# An antibody Fv against a bacterial TUDOR domain protein, swap by swap

Our target is a hypervirulence associated protein TUDOR domain-containing protein from Alphaproteobacteria, possibly a single domain of it: MTTPYETGTRVEWDWGRGTAQGFITETFTQPVARTLKGAHVKRNASDDNPAYLIRHDSGSDVLKSHSELREA

Our starting binder is this antibody Fv: VH: EVTLKESGPALVKPTQTLTLTCTFSGFSLSTSVINAGWIRQPPGKALEWLANIYFNDEKPYNPSLKNRLTISKDTSKNQVVLTMTNMDPVDTATYYCARIHNNELDVWGQGTMVTVSS VL: DIQMTQSPSSLSASVGDRVTITCLASEDIWVGLAWYQQKPGKAPKLLIYAKSKLQSGVPSRFSGSGSGTDYTLTISSLQPEDFATYYCQQDLEEPWTFGGGTKVEIK

Structure prediction before any mutation:
Amino acid sequence: MTTPYETGTRVEWDWGRGTAQGFITETFTQPVARTLKGAHVKRNASDDNPAYLIRHDSGSDVLKSHSELREA
Amino acid sequence: EVTLKESGPALVKPTQTLTLTCTFSGFSLSTSVINAGWIRQPPGKALEWLANIYFNDEKPYNPSLKNRLTISKDTSKNQVVLTMTNMDPVDTATYYCARIHNNELDVWGQGTMVTVSS
Amino acid sequence: DIQMTQSPSSLSASVGDRVTITCLASEDIWVGLAWYQQKPGKAPKLLIYAKSKLQSGVPSRFSGSGSGTDYTLTISSLQPEDFATYYCQQDLEEPWTFGGGTKVEIK
């Protein structure tokens, strides 16, 4: 049973050759898709692997699964 | 408890622009992550999704009605606004706003009936 | 776009009957399927989300099942307050789309 990150939690993920960081703005426990900067992004969220909308430090938004994240 | 209420004209003439307002009570749009959608239902017919507005200001529209719809929000008034241009009698329907939470339309307004007639 | 085909369009049933309503998606929607109940003159009410999860306050006689493109709403023992129209909706991706509805009437 996965405990979802709370809104405002600072997280990081692998991006390119490095890492990116941001904070959680929304949590999903069911499949979700969003158009983010013109790209259509989908995640098959569930209770065991939630998905999150994250405000990246640059100000843009990303959609990531719990399994792609770690607490920063 | 969150509640939503639609407001706008009950009667609109063909070609006119409809403006509908959804007012949220029980929280503030300026301090909460709130997503909202608009859905309509012609009398005796099925539900039809119109548009969403998300916290990050993404605004997907029903492509069958693209170029006619504009959705926006006014967080100072706790309102989400839908504008629909070039109204036609086939657009006669009850118009609902609803809150989006965890990608679900979990709280609906009572609906407002809009009749498009000469 | 993902079309939702709902069947039957109407049915008549008695209190205590088991009622089954089917919804077919034109492509795989994973489990991105919700069910709504609408009584005459009222707004729809969310019953079930993510295929099978009951919304808070919804009686356990309602259940959802299915996968991929085929989804079912079941009412295990129909009650007088369950006479309404039921809609499925896919919420995997925009445009969000609803089934045509199933009107459940008292026999």
């Amino acid at each position: 049973m996965t405990t979802p990150y709370e809104t405002g939690t600072r997280v990081e993920w692998d991006w390119g050759r490095g890492t990116a960081q941001g904070f959680i703005t929304e949590t999903f426990t069911q499949p979700v898709a969003r158009t983010l900067k013109g790209a259509h992004v989908k995640r098959n969220a569930s209770d065991d692997n939630p998905a999150y909308l994250i405000r990246h430090d640059s100000g843009s938004d990303v959609l990531k699964s719990h399994s792609e994240l770690r607490e920063a | 408890e969150v509640t939503l209420k639609e407001s706008g004209p009950a009667l609109v003439k063909p070609t006119q622009t409809l403006t509908l307002t959804c007012t949220f009570s029980g929280f503030s749009l300026s301090t909460s992550v709130i997503n909202a959608g608009w859905i309509r239902q012609p009398p005796g017919k099925a539900l039809e999704w119109l548009a969403n507005i998300y916290f990050n200001d993404e605004k997907p529209y029903n492509p069958s009605l693209k170029n006619r719809l504009t959705i926006s929000k006014d967080t100072s008034k706790n309102q989400v606004v839908l504008t629909m241009t070039n109204m036609d009698p086939v657009d006669t329907a009850t118009y609902y706003c609803a809150r989006i939470h965890n990608n679900e339309l979990d709280v609906w307004g009572q609906g407002t009936m809009v009749t498009v007639s000469s | 776009d993902i079309q939702m085909t709902q069947s039957p369009s109407s049915l008549s049933a008695s209190v205590g009957d088991r009622v089954t309503i089917t919804c077919l998606a034109s492509e795989d929607i994973w489990v991105g399927l919700a069910w709504y109940q609408q009584k005459p003159g009222k707004a729809p009410k969310l019953l079930i989300y993510a295929k099978s999860k009951l919304q808070s306050g919804v009686p356990s006689r309602f259940s959802g099942s299915g996968s991929g493109t085929d989804y079912t709403l079941t009412i295990s023992s129909l009650q007088p307050e369950d006479f309404a129209t039921y809609y499925c909706q896919q919420d995997l991706e925009e445009p969000w789309t609803f089934g045509g509805g199933t009107k459940v009437e008292i026999k």

The site is mostly strand, built around target residues T25 to L36, with a short loop at T29, Q30 and P31. The heavy chain follows this stretch from target E26 to T35 and also reaches target D61. The light chain gathers around target P31 and extends to target H40, K42, N44 and D47.

Numbering runs sequentially along each chain and follows no antibody scheme. Every structure and outcome here is a computer prediction, and none has been measured at the bench. We compare each variant with the baseline, meaning the best design so far.

## The heavy chain at target E26 and T29

We begin with a pair of swaps, heavy-chain N35G and N102H. This variant is predicted to bind far more weakly. In the baseline, heavy-chain N35 in CDR-H1 hydrogen bonds to target E26. Heavy-chain N102 in CDR-H3 bonds to both the side chain and backbone of target T29, while its own backbone bonds to target Q30.

The variant has no reliable placement on the target. Glycine removes the amide that serves E26, and histidine may be the wrong shape for T29, but we cannot divide the blame. The baseline stays.

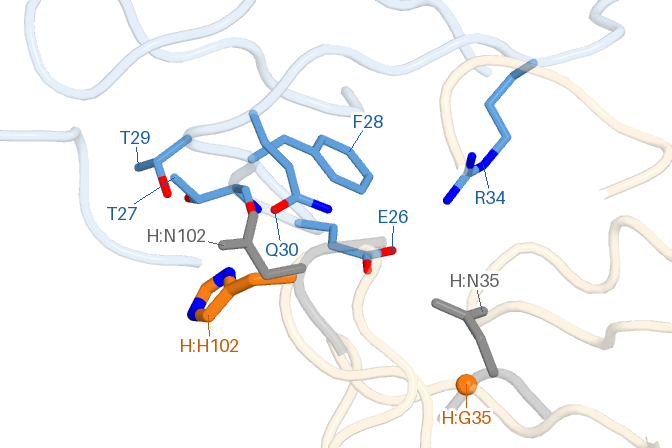
Heavy-chain N35G and N102H near target E26, T29 and Q30, with old side chains gray, new ones orange and target residues blue. These views use one predicted model apiece and draw its polar contacts as dashes; only those that persist from model to model count as bonds in the text.

## CDR-L1 around target P31

Next is light-chain G32V, which comes out behind in the prediction. The glycine only grazes target P31, and with valine the docking becomes uncertain. A branched side chain may crowd this close approach, or the loop may need the backbone freedom of glycine. We keep G32.

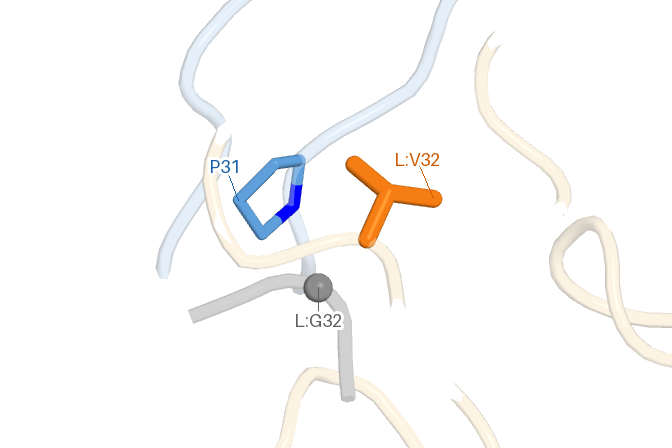
Light-chain G32V beside target P31.

In the same loop, light-chain W30Q is predicted to weaken binding greatly. The tryptophan lies against target P31, K42 and N44, whereas the glutamine variant gives no dependable arrangement to inspect. An indole offers a broad, flat face to a proline ring and to the carbon chain of a lysine, and a flexible amide probably cannot replace that surface. The tryptophan stays.

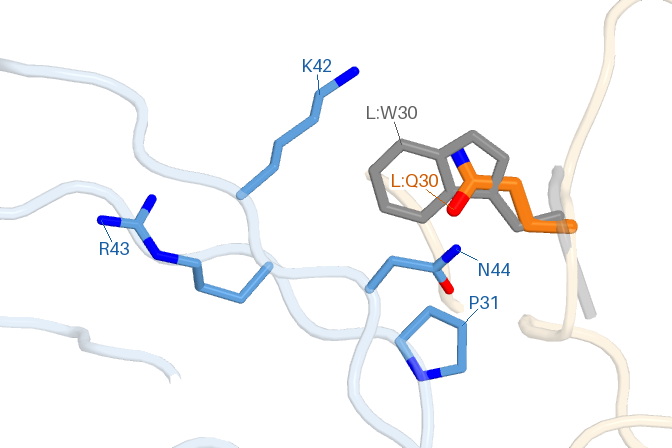
Light-chain W30Q, laid onto the baseline pose, with target P31, K42 and N44.

## The heavy chain from target Q30 to R34

Now we take heavy-chain Y54H together with heavy-chain N103F. The modelled interface deteriorates sharply. In the baseline, Y54 in CDR-H2 rests on target R34. N103 in CDR-H3 hydrogen bonds to that same arginine and to the backbone of target P31, while sitting against target F28 and Q30.

The variant's position is unresolved, so we reason from chemistry. Phenylalanine cannot make the side-chain hydrogen bonds of asparagine, and histidine offers the arginine a smaller ring. Either could be responsible, and neither is carried forward.

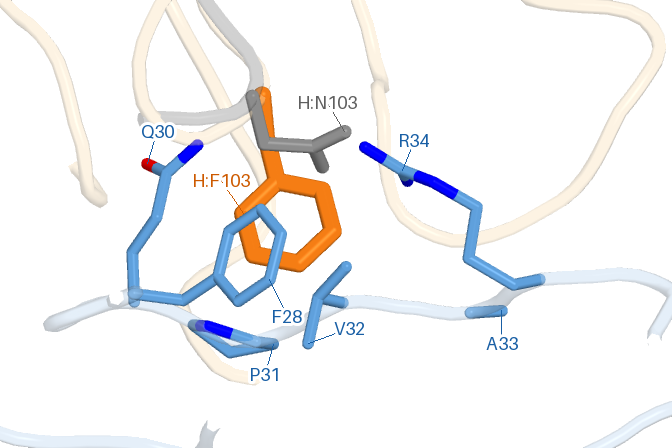
Heavy-chain N103F, laid onto the baseline pose, among target F28, Q30, P31 and R34.

One position along, heavy-chain E104I is predicted to bind far more tightly. The glutamate hydrogen bonds to target Q30 and lies against it, while isoleucine hardly reaches it. Elsewhere, heavy-chain N102 gains contact with target F28, and heavy-chain N56 loses its packing against target D61.

Notice that we have given up a hydrogen bond and still gained. One plausible reading is that stripping water from a carboxylate costs more than a bond to neutral glutamine repays. E104I enters the baseline.

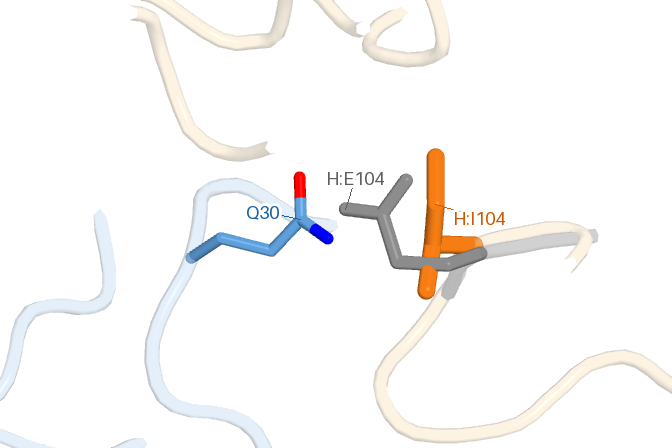
Heavy-chain E104I next to target Q30.

## The heavy chain at target D61 and E26

With heavy-chain N56T, in CDR-H2, the modelled interface improves. Asparagine hydrogen bonds to target D61, and threonine trades that bond for packing against both D61 and target L53. Its methyl group may suit a patch where an acid sits beside a leucine. We carry T56 forward.

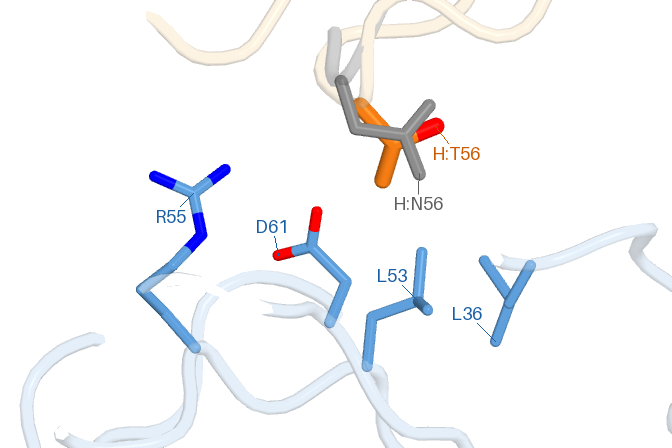
Heavy-chain N56T with target L36, L53, R55 and D61.

Over in CDR-H1, heavy-chain V33K comes out far behind in the prediction. Valine sits against target E26, and the lysine variant finds no convincing fit. You might expect lysine to pair with that glutamate, but opposite charges also need suitable geometry. The space may fit a compact side chain and leave a long, charged one nowhere to go. We retain the valine.

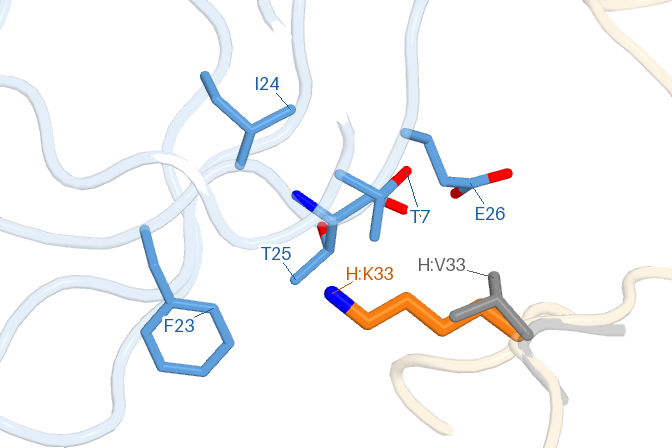
Heavy-chain V33K, laid onto the baseline pose, near target F23, I24, T25 and E26.

## Both chains at target Q30 and P31

Light-chain V31T is predicted to strengthen binding. Valine presses on target P31, while the similarly shaped threonine just brushes P31 and Q30. Across the interface, heavy-chain E58 gains packing against target R34 and a hydrogen bond to target T35. The local contacts do not explain the gain, though a small shift in how the Fv sits might. T31 joins the baseline.

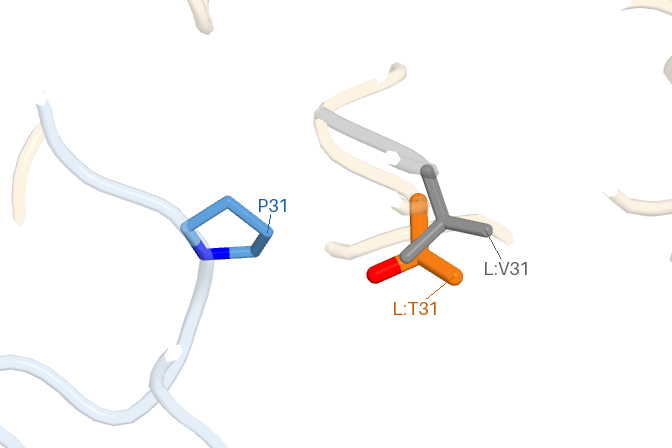
Light-chain V31T beside target P31.

The next variant combines heavy-chain I104Q with light-chain D91L, and it comes out ahead in the prediction. In the current baseline, I104 lies against target Q30, and D91 in CDR-L3 hydrogen bonds to it. Afterwards, Q104 only skims Q30 and L91 only skims target P31. Heavy-chain N103 also loses a backbone hydrogen bond to Q30.

Again an acid leaves the neighborhood of target Q30, which fits the idea that charge is costly there. Neither swap is tested alone, however, so the credit belongs to the pair. Both are carried forward.

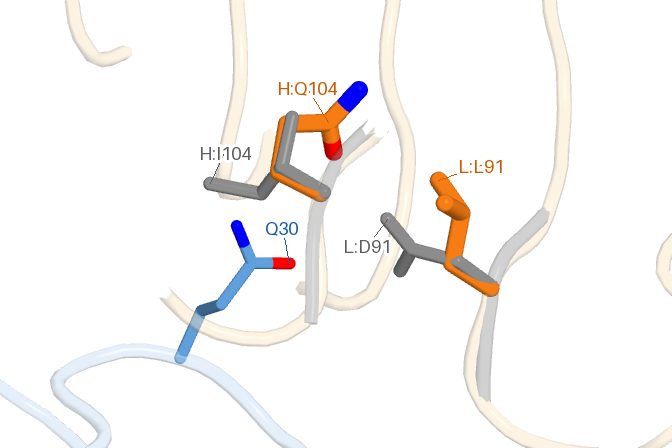
Light-chain D91L and heavy-chain I104Q around target Q30.

Light-chain G32I and L92F, made together, are predicted to weaken binding. Where glycine lightly meets target Q30 and P31, isoleucine packs against P31 and V32. Leucine at 92 rests on target P31, whereas phenylalanine contacts target A33, H40 and K42 and bonds to H40 through its backbone.

The heavy chain adjusts as well. Its T56 loses target L53, its N102 gains a hydrogen bond to target Q30, and its E58 exchanges target R34 and the T35 backbone for L36 and the K37 backbone. The extra bulk may push the Fv into a less favorable position despite the new contacts. We take neither swap.

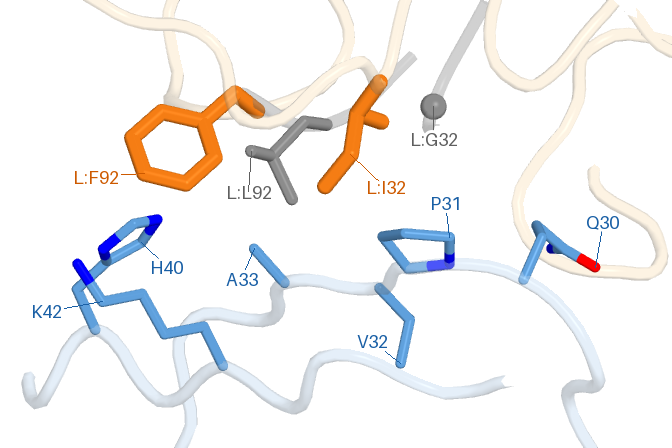
Light-chain G32I and L92F with target P31, V32, A33, H40 and K42.

## CDR-H3 along target T27 to Q30

With heavy-chain N102S, the modelled interface deteriorates. Asparagine lies against target F28 and hydrogen bonds with T29 and Q30. Serine replaces all of that with a bond to the backbone of target T27. It is still polar, but probably too short to span the same partners. The baseline is unchanged.

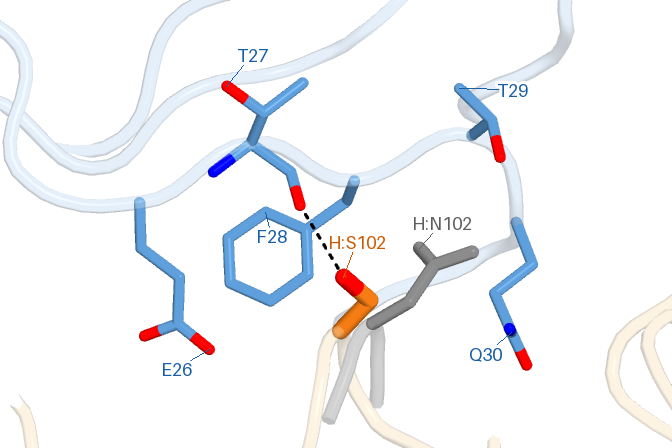
Heavy-chain N102S alongside target T27, F28, T29 and Q30.

At the same position, heavy-chain N102L is predicted to bind more weakly. Leucine is close to asparagine in size, yet makes only glancing contact with target T27, F28 and Q30. Light-chain K53 also loses its bond to the target T29 backbone. Heavy-chain F55 picks up target E26 and L53, and heavy-chain N103 regains its backbone bond to Q30, but these apparently do not compensate.

Taken together, serine and leucine suggest that this position needs both the reach and the polarity of asparagine, which we keep.

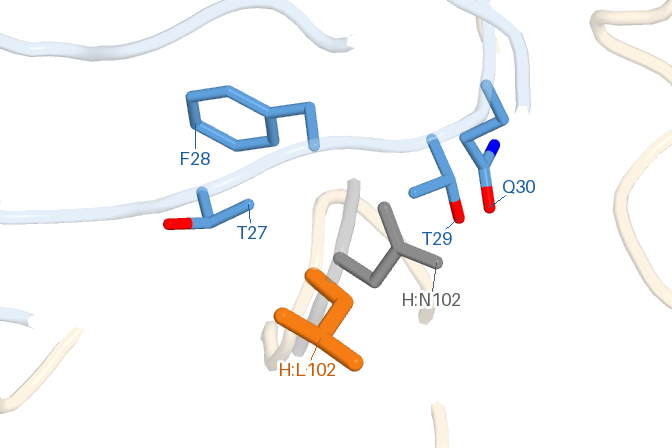
Heavy-chain N102L facing target T27, F28, T29 and Q30.

## The light chain between target P31 and K42

Light-chain T31P falls far behind in the prediction. In this baseline the threonine rests on target P31, and so does the new proline, while light-chain L92 gains contact with target K42. The contacts leave so large a loss unexplained. Proline restricts the backbone and removes its amide hydrogen, so it may strain CDR-L1. Threonine stays.

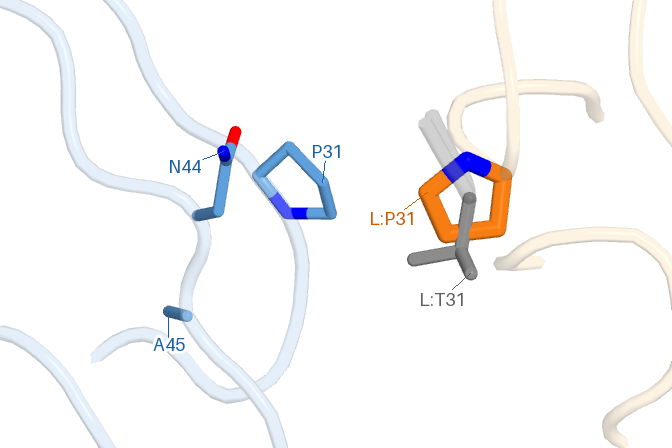
Light-chain T31P with target P31, N44 and A45.

In CDR-L3, light-chain L92R is predicted to weaken binding. Leucine's contact with target P31 gives way to a positive charge near target K42. Light-chain E93 gains packing against target H40 but loses its salt bridge to K42. Light-chain T31 also comes away from P31, and light-chain K53 loses its bond to the target T29 backbone. Repulsion between arginine and lysine is a likely contributor, and we keep the leucine.

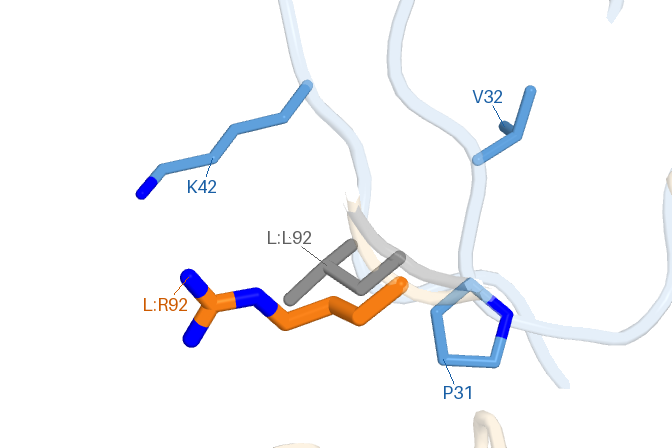
Light-chain L92R near target P31, V32 and K42.

Back in CDR-L1, the light-chain W30M variant is predicted to bind more weakly. Tryptophan spans target P31, K42 and N44, but methionine holds only N44. Light-chain T31 loses its packing against target P31, as does heavy-chain E58 against target R34. Read alongside the glutamine variant, this suggests that the breadth of the ring matters and that hydrophobicity alone is not enough. The swap is left out.

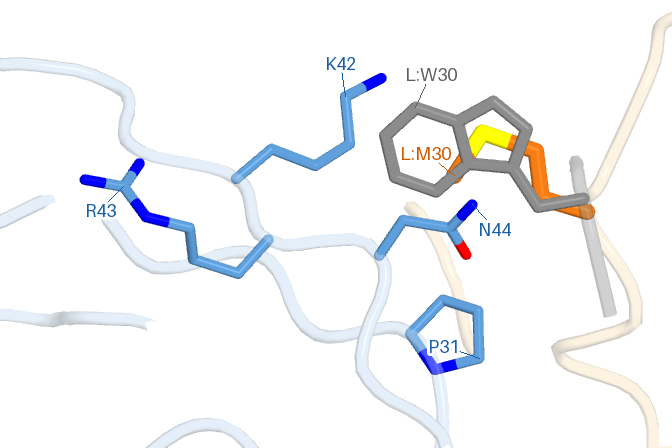
Light-chain W30M with target P31, K42, R43 and N44.

## The interface as a whole

The best design overall carries heavy-chain N56T and E104Q with light-chain V31T and D91L, and it is predicted to bind far more tightly than the start.

Here is its sequence: VH: EVTLKESGPALVKPTQTLTLTCTFSGFSLSTSVINAGWIRQPPGKALEWLANIYFTDEKPYNPSLKNRLTISKDTSKNQVVLTMTNMDPVDTATYYCARIHNNQLDVWGQGTMVTVSS VL: DIQMTQSPSSLSASVGDRVTITCLASEDIWTGLAWYQQKPGKAPKLLIYAKSKLQSGVPSRFSGSGSGTDYTLTISSLQPEDFATYYCQQLLEEPWTFGGGTKVEIK

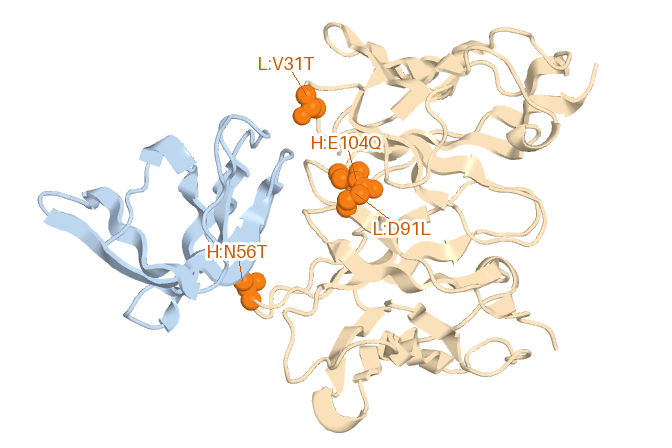
The whole final complex, with the target pale blue, the binder pale orange and the side chains that differ from the start as orange spheres.

So what does this target want? Along target F28 to R34, the predictions favor asparagines at heavy-chain 102 and 103, whose amides bond to the target's backbone and side chains. At target E26, they favor a compact valine at heavy-chain 33 and a hydrogen-bonding asparagine at 35. Heavy-chain Y54 and E58 cover target R34 and T35, and threonine at heavy-chain 56 fits target L36, L53 and D61. The case for heavy-chain N35, Y54 and N103 rests on paired swaps, and that for E58 on contacts alone.

Around target P31, the predictions favor a broad aromatic face at light-chain 30, threonine at 31, glycine at 32 and leucine at 92. Light-chain K53 and E93, which are never varied, form modelled salt bridges with target D47 and K42. Near target Q30, uncharged side chains are preferred even at the price of a hydrogen bond, clearly at heavy-chain 104 and more tentatively at light-chain 91.

The things to avoid, as far as the predictions go, are acids beside target Q30, a positive charge beside target K42, lysine at heavy-chain 33, proline at light-chain 31 and added bulk at light-chain 32.